The starting design is a 120-residue nanobody directed at an archaeal target, the small zinc finger protein HVO-2753-like zinc-binding pocket domain-containing protein from the TACK group. The sequence used may be one domain of it.

Target: MSKERLVFKLLPVDREVFCTSCGRKVTYERGIVAFKCPNCGEAIIVRCSICRKQANEYVCPNCGFTGP

Starting nanobody: QVQLQESGGGLVQPGGSLRLSCAASGSISNIYIMGWYRQAPGKQREQVATINIGDNTYYADSVKGRFTISRDNAKNTVYLQMNSLKPEDTAVYYCNAKIYKSLYYWEQSWGQGTQVTVSS

Predicted complex (target, then binder):
């Protein structure tokens, strides 16, 4: 339960959300995805619509795993 | 803790250029995203440009094609090259760093700000 707070929470009004791939502020934006790092499970990856469309890489801030 | 020191602001004519620098010190190995924000009097602070550890960048629409963010890892410094400056670029520019702490928490550090004034 507590590990999933950020992944499935809607964007709270008192917290900003940023794209892990590019740093763009995506608070209240549609078309974003969020998921736990598939390698370590200990970081939330957020990808904005632009980075999803362009297949830009993300680097897990916890373990360094690189994807898509 | 991360400390950020901005430099390079000043007064410049329309069409001119400035290069802002932001040197990071302290516990810098955990910095994941660095970037520049700006705030003009009476306006909300806005994101200008960011760069993540993988060198992916973002630019606000108002500065695309005129501003370039870059990083020198050897100096732990991020730069904002600002070309073709306009009066509407007048603002205090702030450096920001985002540090990953845990699944639910990112820490931010802010610089003190550097004034950029574009005026004839």
């Amino acid at each position: 339960m507590s590990k999933e707070r950020l992944v499935f929470k809607l964007l709270p009004v008192d917290r900003e959300v940023f794209c892990t791939s590019c740093g763009r502020k995506v608070t209240y934006e549609r078309g974003i995805v969020a998921f736990k790092c598939p390698n370590c499970g200990e970081a939330i990856i957020v990808r904005c619509s632009i980075c999803r469309k362009q297949a830009n890489e993300y680097v897990c801030p916890n373990c360094g795993f690189t994807g898509p | 803790q991360v400390q950020l020191q901005e430099s390079g602001g000043g007064l410049v004519q329309p069409g001119g250029s400035l290069r802002l620098s932001c040197a990071a010190s302290g516990s810098i190995s955990n910095i994941y995203i660095m970037g520049w924000y700006r705030q003009a009097p009476g306006k909300q602070r806005e994101q200008v440009a960011t760069i993540n550890i993988g060198d992916n960048t973002y630019y606000a629409d108002s500065v695309k094609g005129r501003f370039t963010i870059s990083r020198d890892n050897a100096k732990n410094t991020v730069y904002l090259q600002m070309n073709s400056l306009k009066p509407e670029d007048t603002a205090v520019y702030y450096c920001n760093a985002k540090i990953y702490k845990s699944l639910y928490y990112w820490e931010q550090s802010w610089g003190q700000g550097t004034q950029v004034t574009v005026s004839s």

Numbering runs sequentially along each chain, without an antibody numbering scheme. The nanobody's CDR1, CDR2 and framework Gln47 gather around the target loop from Thr20 to Arg24, hydrogen bonding to its backbone. CDR3 reaches further across the target, with Lys98 against its Phe18, Tyr100 against its Pro61 and Leu103 against its Ile44.

All structures and binding effects here are computed estimates that experiments would have to confirm. Each variant mutates the incumbent, the best nanobody so far, and is compared with it.

## Variant 1: positions 32 and 100

What happens with Tyr32Gly in CDR1 and Tyr100Phe in CDR3?

Prediction: The calculation has no real preference, so the starting design stays. Tyr32 lies against target Thr20, Val59 and Pro61, with backbone hydrogen bonds to the first two, while glycine makes no lasting contact. Phe100 loses the bond to the backbone of target Glu42 but still covers Ala43, Pro61 and Asn62. The contacts do not explain why these losses cost so little.

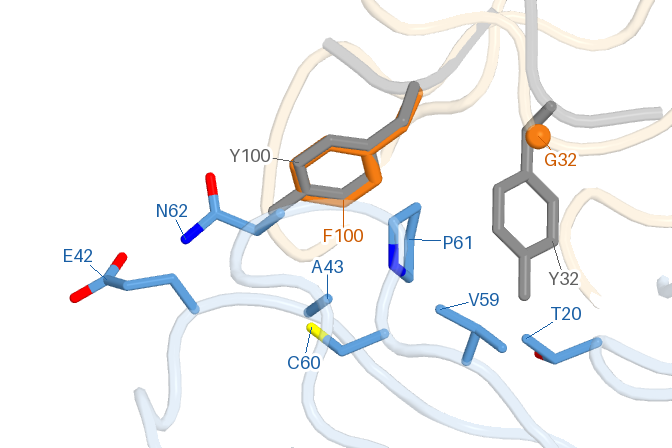
Tyr32Gly and Tyr100Phe near target Thr20, Glu42, Val59 and Pro61, with old side chains gray, new ones orange and target residues blue. In every panel, a dashed line is a polar contact in that particular model; only those that persist from model to model count as bonds in the text.

## Variant 2: position 52

How does Asn52Asp in CDR2 fare?

Prediction: It is strongly disfavored by the calculation. Asn52 hydrogen bonds to the backbone of target Thr20 and Ser21, and with aspartate the complex cannot be modelled reliably. Aspartate is similar in size but charged and unable to donate a hydrogen bond, which may suit this stretch of backbone poorly.

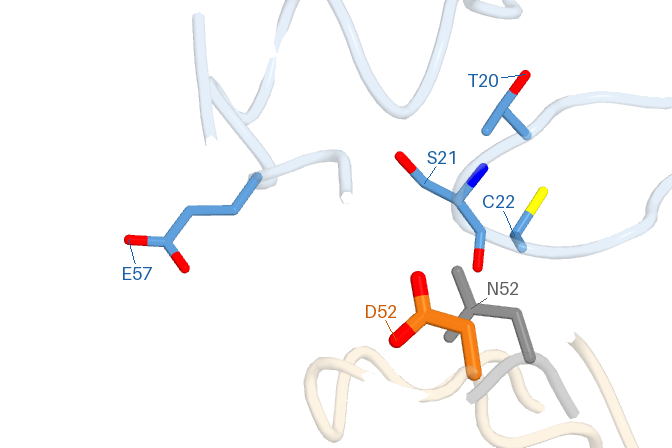
Asn52Asp beside target Thr20, Ser21, Cys22 and Glu57.

## Variant 3: positions 32 and 108

What about Tyr32Phe in CDR1 with Gln108Glu in CDR3?

Prediction: The effect is positive, and this variant becomes the incumbent. Phe32 gives up the tyrosine's hydrogen bonds and rests only against target Pro61. Gln108 grazes target Glu16, and Glu108 puts a like charge near it. Neither change looks helpful from the contacts, and neither can be credited alone.

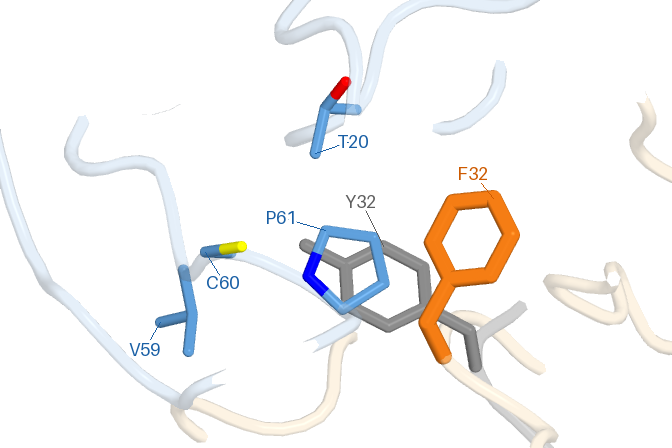
Tyr32Phe with target Thr20, Val59 and Pro61.

## Variant 4: position 100

What does Tyr100Ala do in CDR3?

Prediction: The calculation disfavors it. Alanine only brushes target Pro61, whereas tyrosine covers Ala43, Pro61 and Asn62 and bonds to the Glu42 backbone. Since phenylalanine is tolerated in variant 1, albeit alongside another mutation, the ring probably matters more than the hydroxyl.

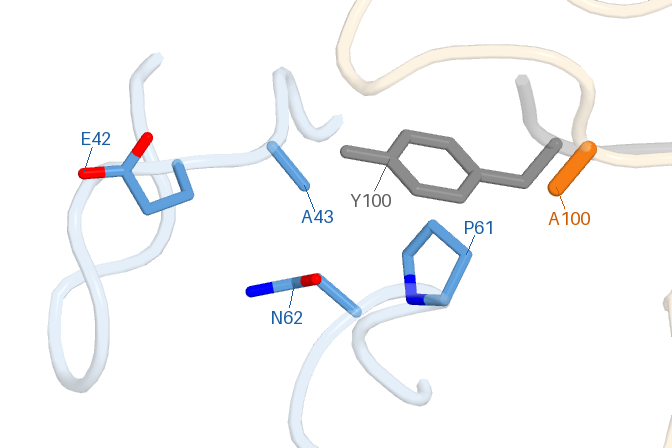
Tyr100Ala facing target Glu42, Ala43, Pro61 and Asn62.

## Variant 5: position 106

How does Trp106Gln in CDR3 compare?

Prediction: This mutation is favored by the calculation and carried forward. In the incumbent, Trp106 has left target Pro61 and merely skims Pro12 and Glu16. Glutamine makes similarly faint contact with target Phe18 and Ile44. No strong new interaction explains the gain, though a smaller polar residue may suit a position where a large ring finds little to cover.

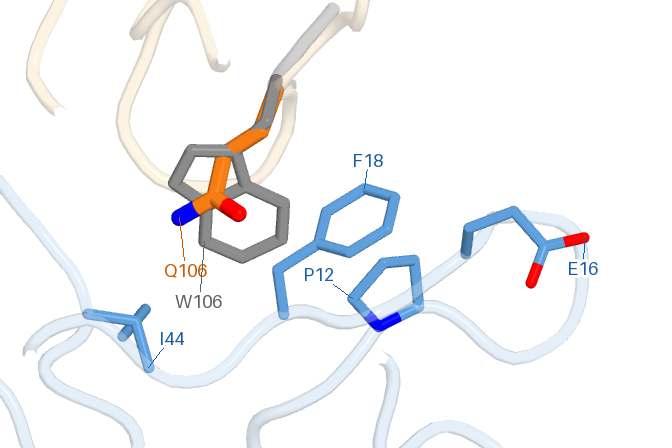
Trp106Gln among target Pro12, Glu16, Phe18 and Ile44.

## Variant 6: positions 54 and 58

What follows from Gly54Arg and Tyr58Phe, both in CDR2?

Prediction: The predicted effect is positive, and both join the incumbent. Gly54 hardly reaches target Val59, but arginine lies along Glu57, Val59 and Thr66 and forms a salt bridge with Glu57. Phe58 keeps the ring's contacts with target Ser21, Cys22 and Asn56 and adds Cys51. Nearby, the nanobody's own Asn56 meets target Glu57, while its Asn52 loses the bond to Ser21. The salt bridge is a plausible benefit, but this pair cannot separate the mutations.

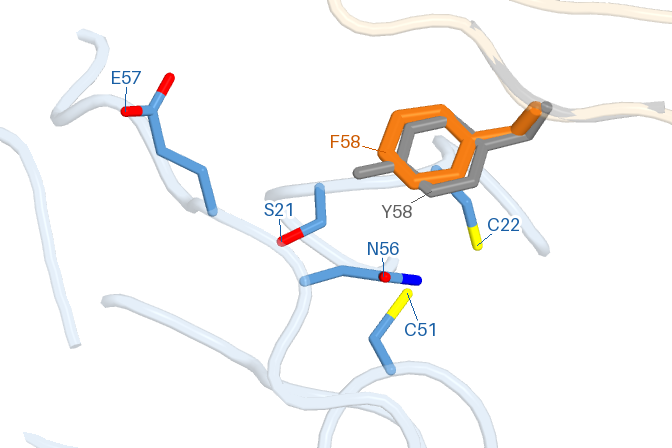
Tyr58Phe against target Ser21, Cys22, Cys51 and Asn56.

## Variant 7: position 103

What is the effect of Leu103Gly in CDR3?

Prediction: It is essentially neutral, and the incumbent keeps leucine. That side chain touches target Lys36, Glu42, Ala43 and Ile44. Glycine instead forms a backbone-to-backbone hydrogen bond with Ile44. Neighboring contacts shift too, so the loop may compensate by settling differently.

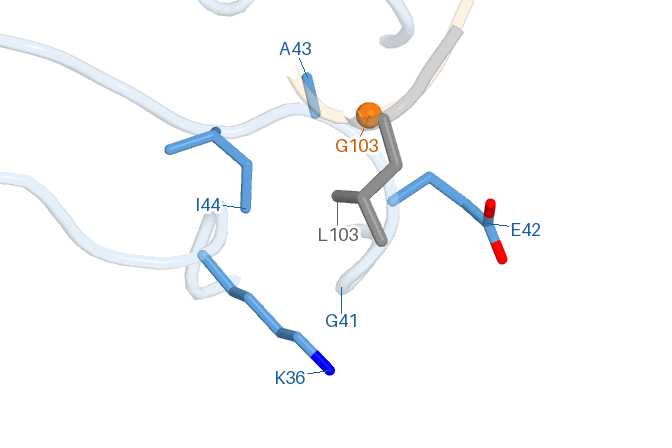
Leu103Gly beside target Lys36, Glu42, Ala43 and Ile44.

## Variant 8: positions 98 and 108

How do Lys98Glu and Glu108Asn in CDR3 fare together?

Prediction: The pair is heavily disfavored by the calculation. Both original residues now lie against target Phe18. Glu98 keeps that contact, Asn108 nearly loses it, and the nanobody's Arg54 no longer rests against target Glu57. Reversing the charge beside an aromatic ring may hurt, but either mutation could be responsible.

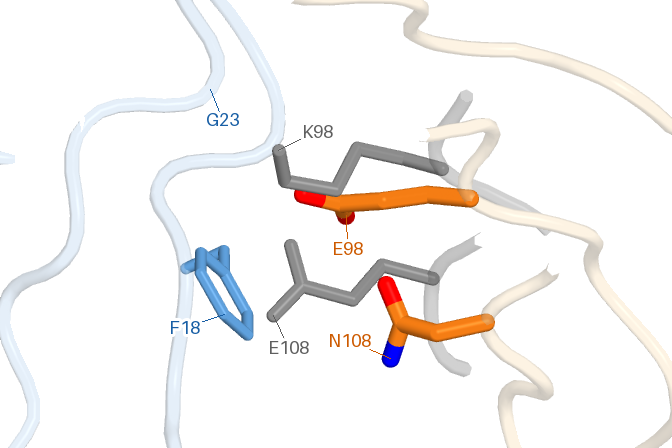
Lys98Glu and Glu108Asn near target Phe18 and Gly23.

## Variant 9: position 98

What does Lys98Ser do by itself?

Prediction: The effect is strongly negative. Serine loses the contact with target Phe18, and the salt bridge from nanobody Arg54 to target Glu57 also disappears. Lysine's long, positively charged side chain suits an aromatic neighbor and may help hold the whole nanobody in position.

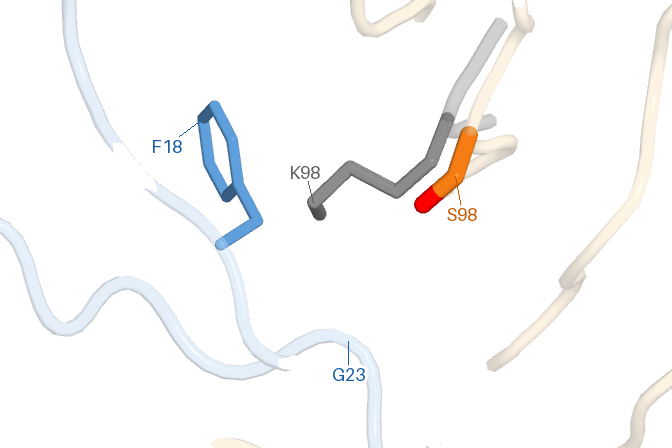
Lys98Ser with target Phe18 and Gly23.

## Variant 10: positions 58 and 103

What happens with Phe58Lys in CDR2 and Leu103Trp in CDR3?

Prediction: The calculation strongly disfavors them. No dependable arrangement of the complex emerges, so new contacts cannot be read. Lysine brings a charge where a ring meets target Cys22 and Cys51, and tryptophan could crowd the area by target Ile44. Either might be the cause.

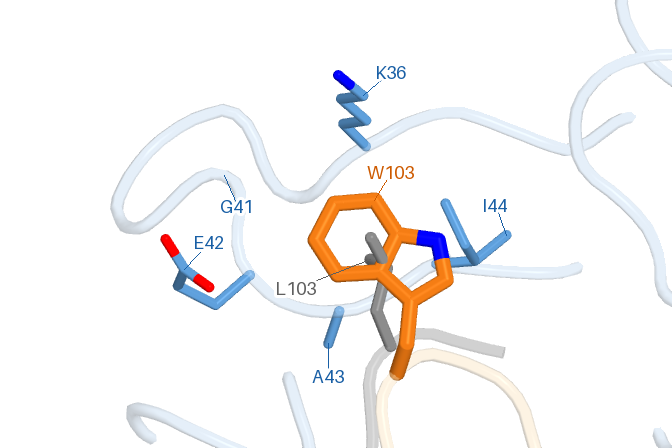
Leu103Trp near target Lys36, Glu42, Ala43 and Ile44.

## Variant 11: positions 32 and 33

How does CDR1 respond to Phe32Leu with Ile33Leu?

Prediction: The predicted effect is negative, by a wide margin. Leu32 still meets target Pro61, and Leu33 skims a shorter stretch of the target's Cys19 to Gly23 loop than isoleucine does. Nanobody Gln47 loses its bond to the target Arg24 backbone, though other bonds appear. These modest changes leave the size of the drop unexplained.

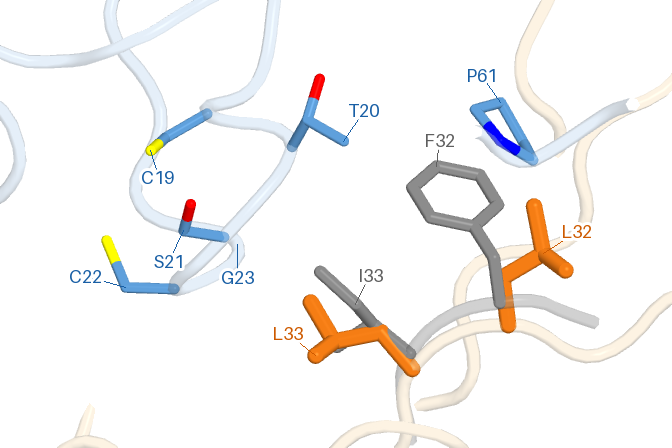
Phe32Leu and Ile33Leu by target Cys19 to Gly23 and Pro61.

## Variant 12: positions 52 and 98

What about Asn52Tyr in CDR2 with Lys98Leu in CDR3?

Prediction: This combination is sharply disfavored by the calculation. The position of the nanobody becomes too uncertain to interpret. Asn52 only grazes target Ser21 and Val59 in the incumbent, but there may be no room for a ring. Leucine also removes the positive charge beside target Phe18, and the two effects cannot be separated.

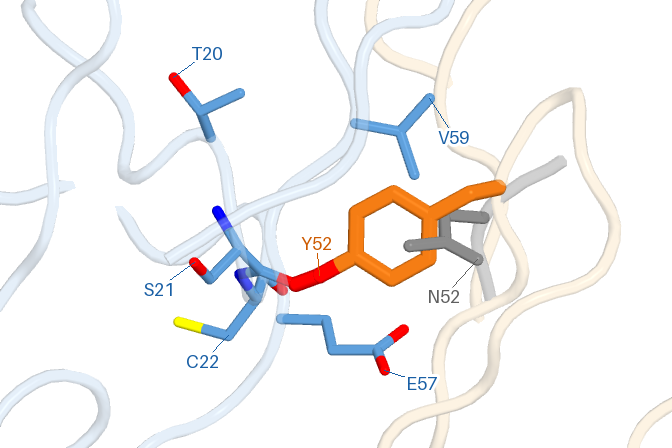
Asn52Tyr near target Thr20, Ser21, Glu57 and Val59.

## Variant 13: positions 32 and 56

What comes of Phe32Tyr in CDR1 plus Asn56Asp in CDR2?

Prediction: The effect is negative. The restored tyrosine touches target Pro61, as phenylalanine does, without recovering its original hydrogen bonds. Nanobody Asn56 rests against target Glu57, so aspartate brings negative charges together. Repulsion is a likely explanation, although that mutation is not tested alone.

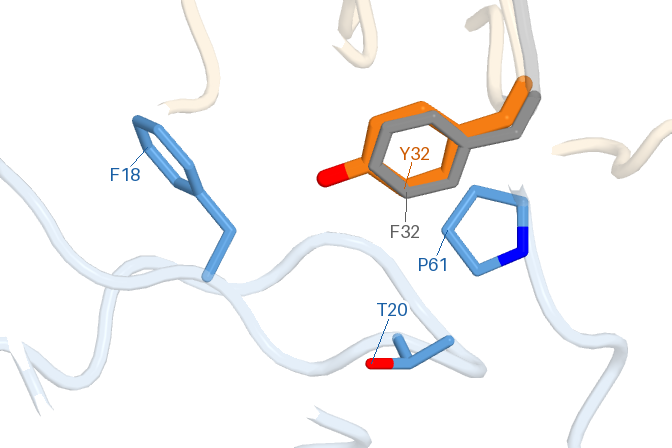
Phe32Tyr with target Phe18, Thr20 and Pro61.

## Variant 14: position 54

How does Arg54Glu in CDR2 fare?

Prediction: The calculation disfavors it heavily. Glutamate keeps contact with target Val59 but loses Thr66 and the salt bridge to Glu57. Nanobody Phe32 also shifts from target Pro61 to Thr20. An acidic side chain seems a poor match for a spot next to the target's own glutamate.

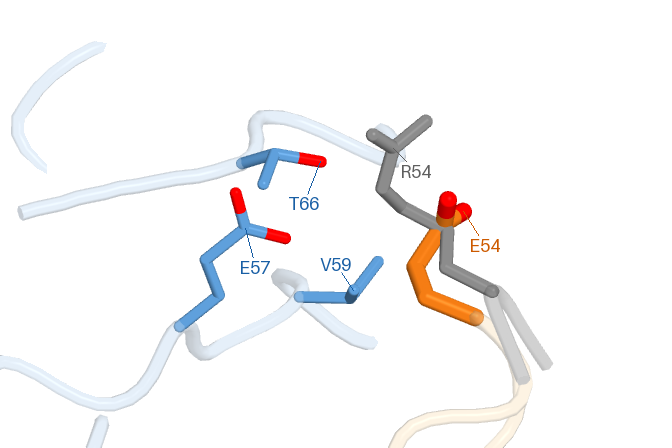
Arg54Glu beside target Glu57, Val59 and Thr66.

## Variant 15: position 54

And what does Arg54Ala do?

Prediction: Its predicted effect is negative, though less so than glutamate's. Alanine loses target Glu57 and Thr66 and scarcely reaches Val59. Together, these single mutations suggest that arginine contributes in its own right, and that reversing its charge costs more than trimming it away.

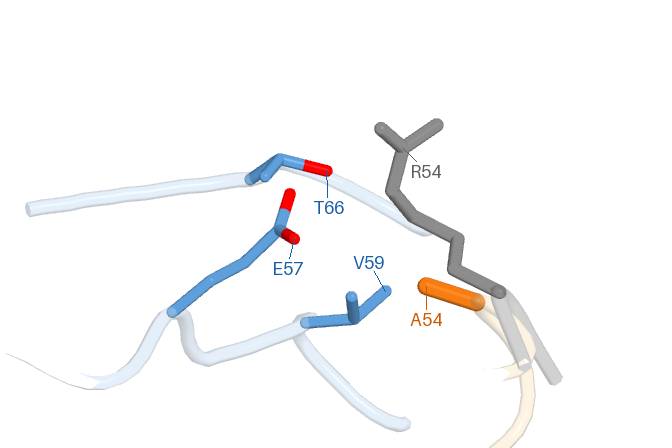
Arg54Ala beside target Glu57, Val59 and Thr66.

## Variant 16: position 58

What changes with the reversion Phe58Tyr?

Prediction: The calculation is indifferent, and phenylalanine stays. Tyrosine retains the contacts with target Ser21, Cys22, Cys51 and Asn56, and its extra hydrogen bond to the Glu57 backbone brings no clear benefit. Either ring serves, which points to Arg54 as the main source of the gain in variant 6.

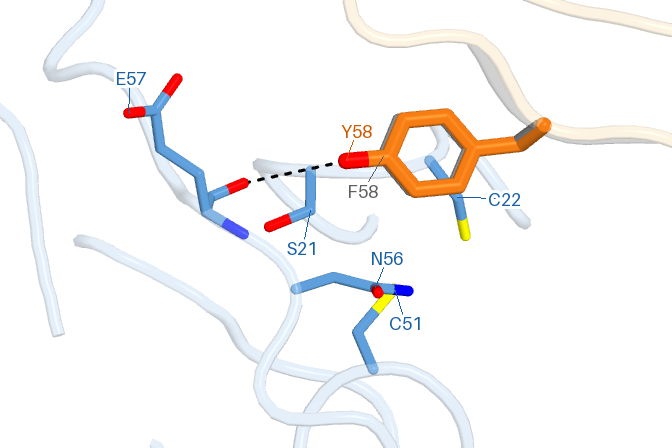
Phe58Tyr among target Ser21, Cys22, Cys51, Asn56 and Glu57.

## Variant 17: positions 54 and 58

How do Arg54Tyr and Phe58Leu work together in CDR2?

Prediction: They are strongly disfavored by the calculation. Tyr54 retains only target Val59 and has no charge to pair with Glu57. Leu58 reaches only target Cys22, losing Ser21, Cys51 and Asn56. Both positions cover less of the target, and each may contribute to the decline.

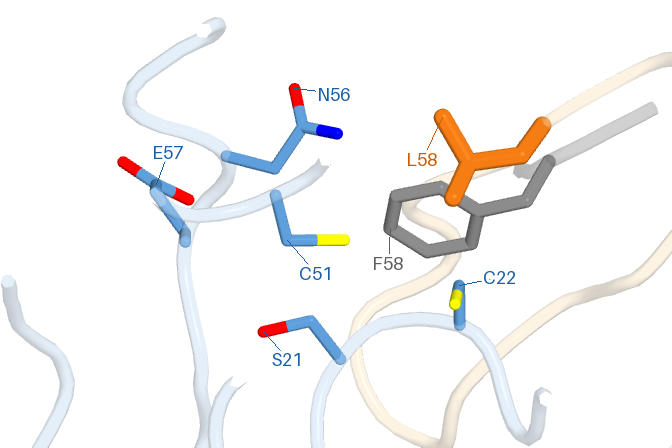
Phe58Leu near target Ser21, Cys22, Cys51 and Asn56.

## Variant 18: positions 54 and 100

What results from Arg54Asn in CDR2 with Tyr100Gly in CDR3?

Prediction: The effect is large and negative. Asn54 touches target Val59 and hydrogen bonds to Thr66 but cannot form the salt bridge. Gly100 has no stable contact with the target patch around Pro61. Alanine is disfavored at each position separately, so both losses probably matter.

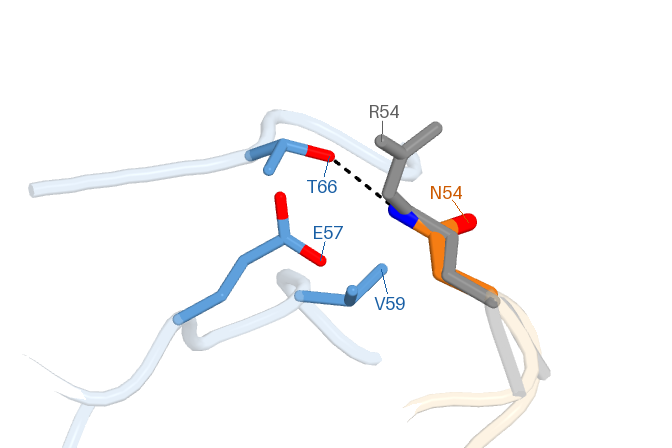
Arg54Asn with target Glu57, Val59 and Thr66.

## The resulting nanobody

The best design overall is variant 6, carrying Tyr32Phe, Gly54Arg, Tyr58Phe, Trp106Gln and Gln108Glu. The calculation favors it strongly over the start, with moderate confidence in the modelled interface.

Final nanobody: QVQLQESGGGLVQPGGSLRLSCAASGSISNIFIMGWYRQAPGKQREQVATINIRDNTFYADSVKGRFTISRDNAKNTVYLQMNSLKPEDTAVYYCNAKIYKSLYYQEESWGQGTQVTVSS

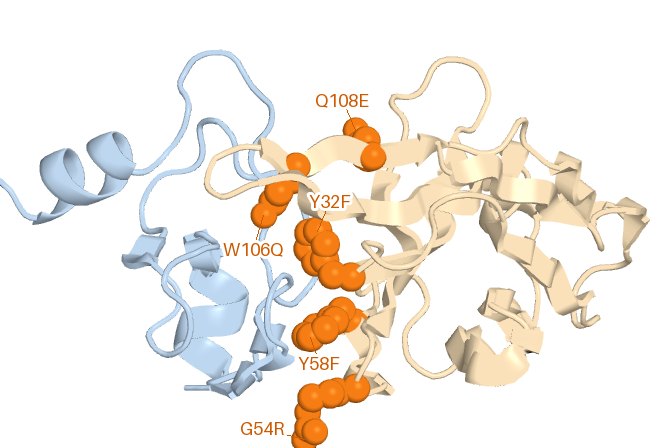
The whole final complex, with the target pale blue, the nanobody pale orange and side chains that differ from the start as orange spheres.

## What this target wants

The predictions favor a long, positive side chain at two nanobody positions: Arg54, paired with target Glu57, and Lys98, against target Phe18. They also favor an aromatic ring at position 100, over target Ala43, Pro61 and Asn62. Phenylalanine and tyrosine serve equally at position 58, beside target Cys22 and Cys51, while non-aromatic replacements there fare badly, though only tested in pairs.

Nanobody Gln47 and Thr50 bond to the target backbone around Cys22 but are never mutated, so their importance is untested. Glutamine is preferred to tryptophan at 106, and position 103 accepts leucine or glycine. Phe32 and Glu108 are favored as a pair, without separate evidence for either.

The predictions argue against shortening side chains 54, 98 or 100, and against replacing Asn52. Above all, they disfavor new negative charge in CDR2, at positions 52, 54 and probably 56, on the face that meets target Glu57.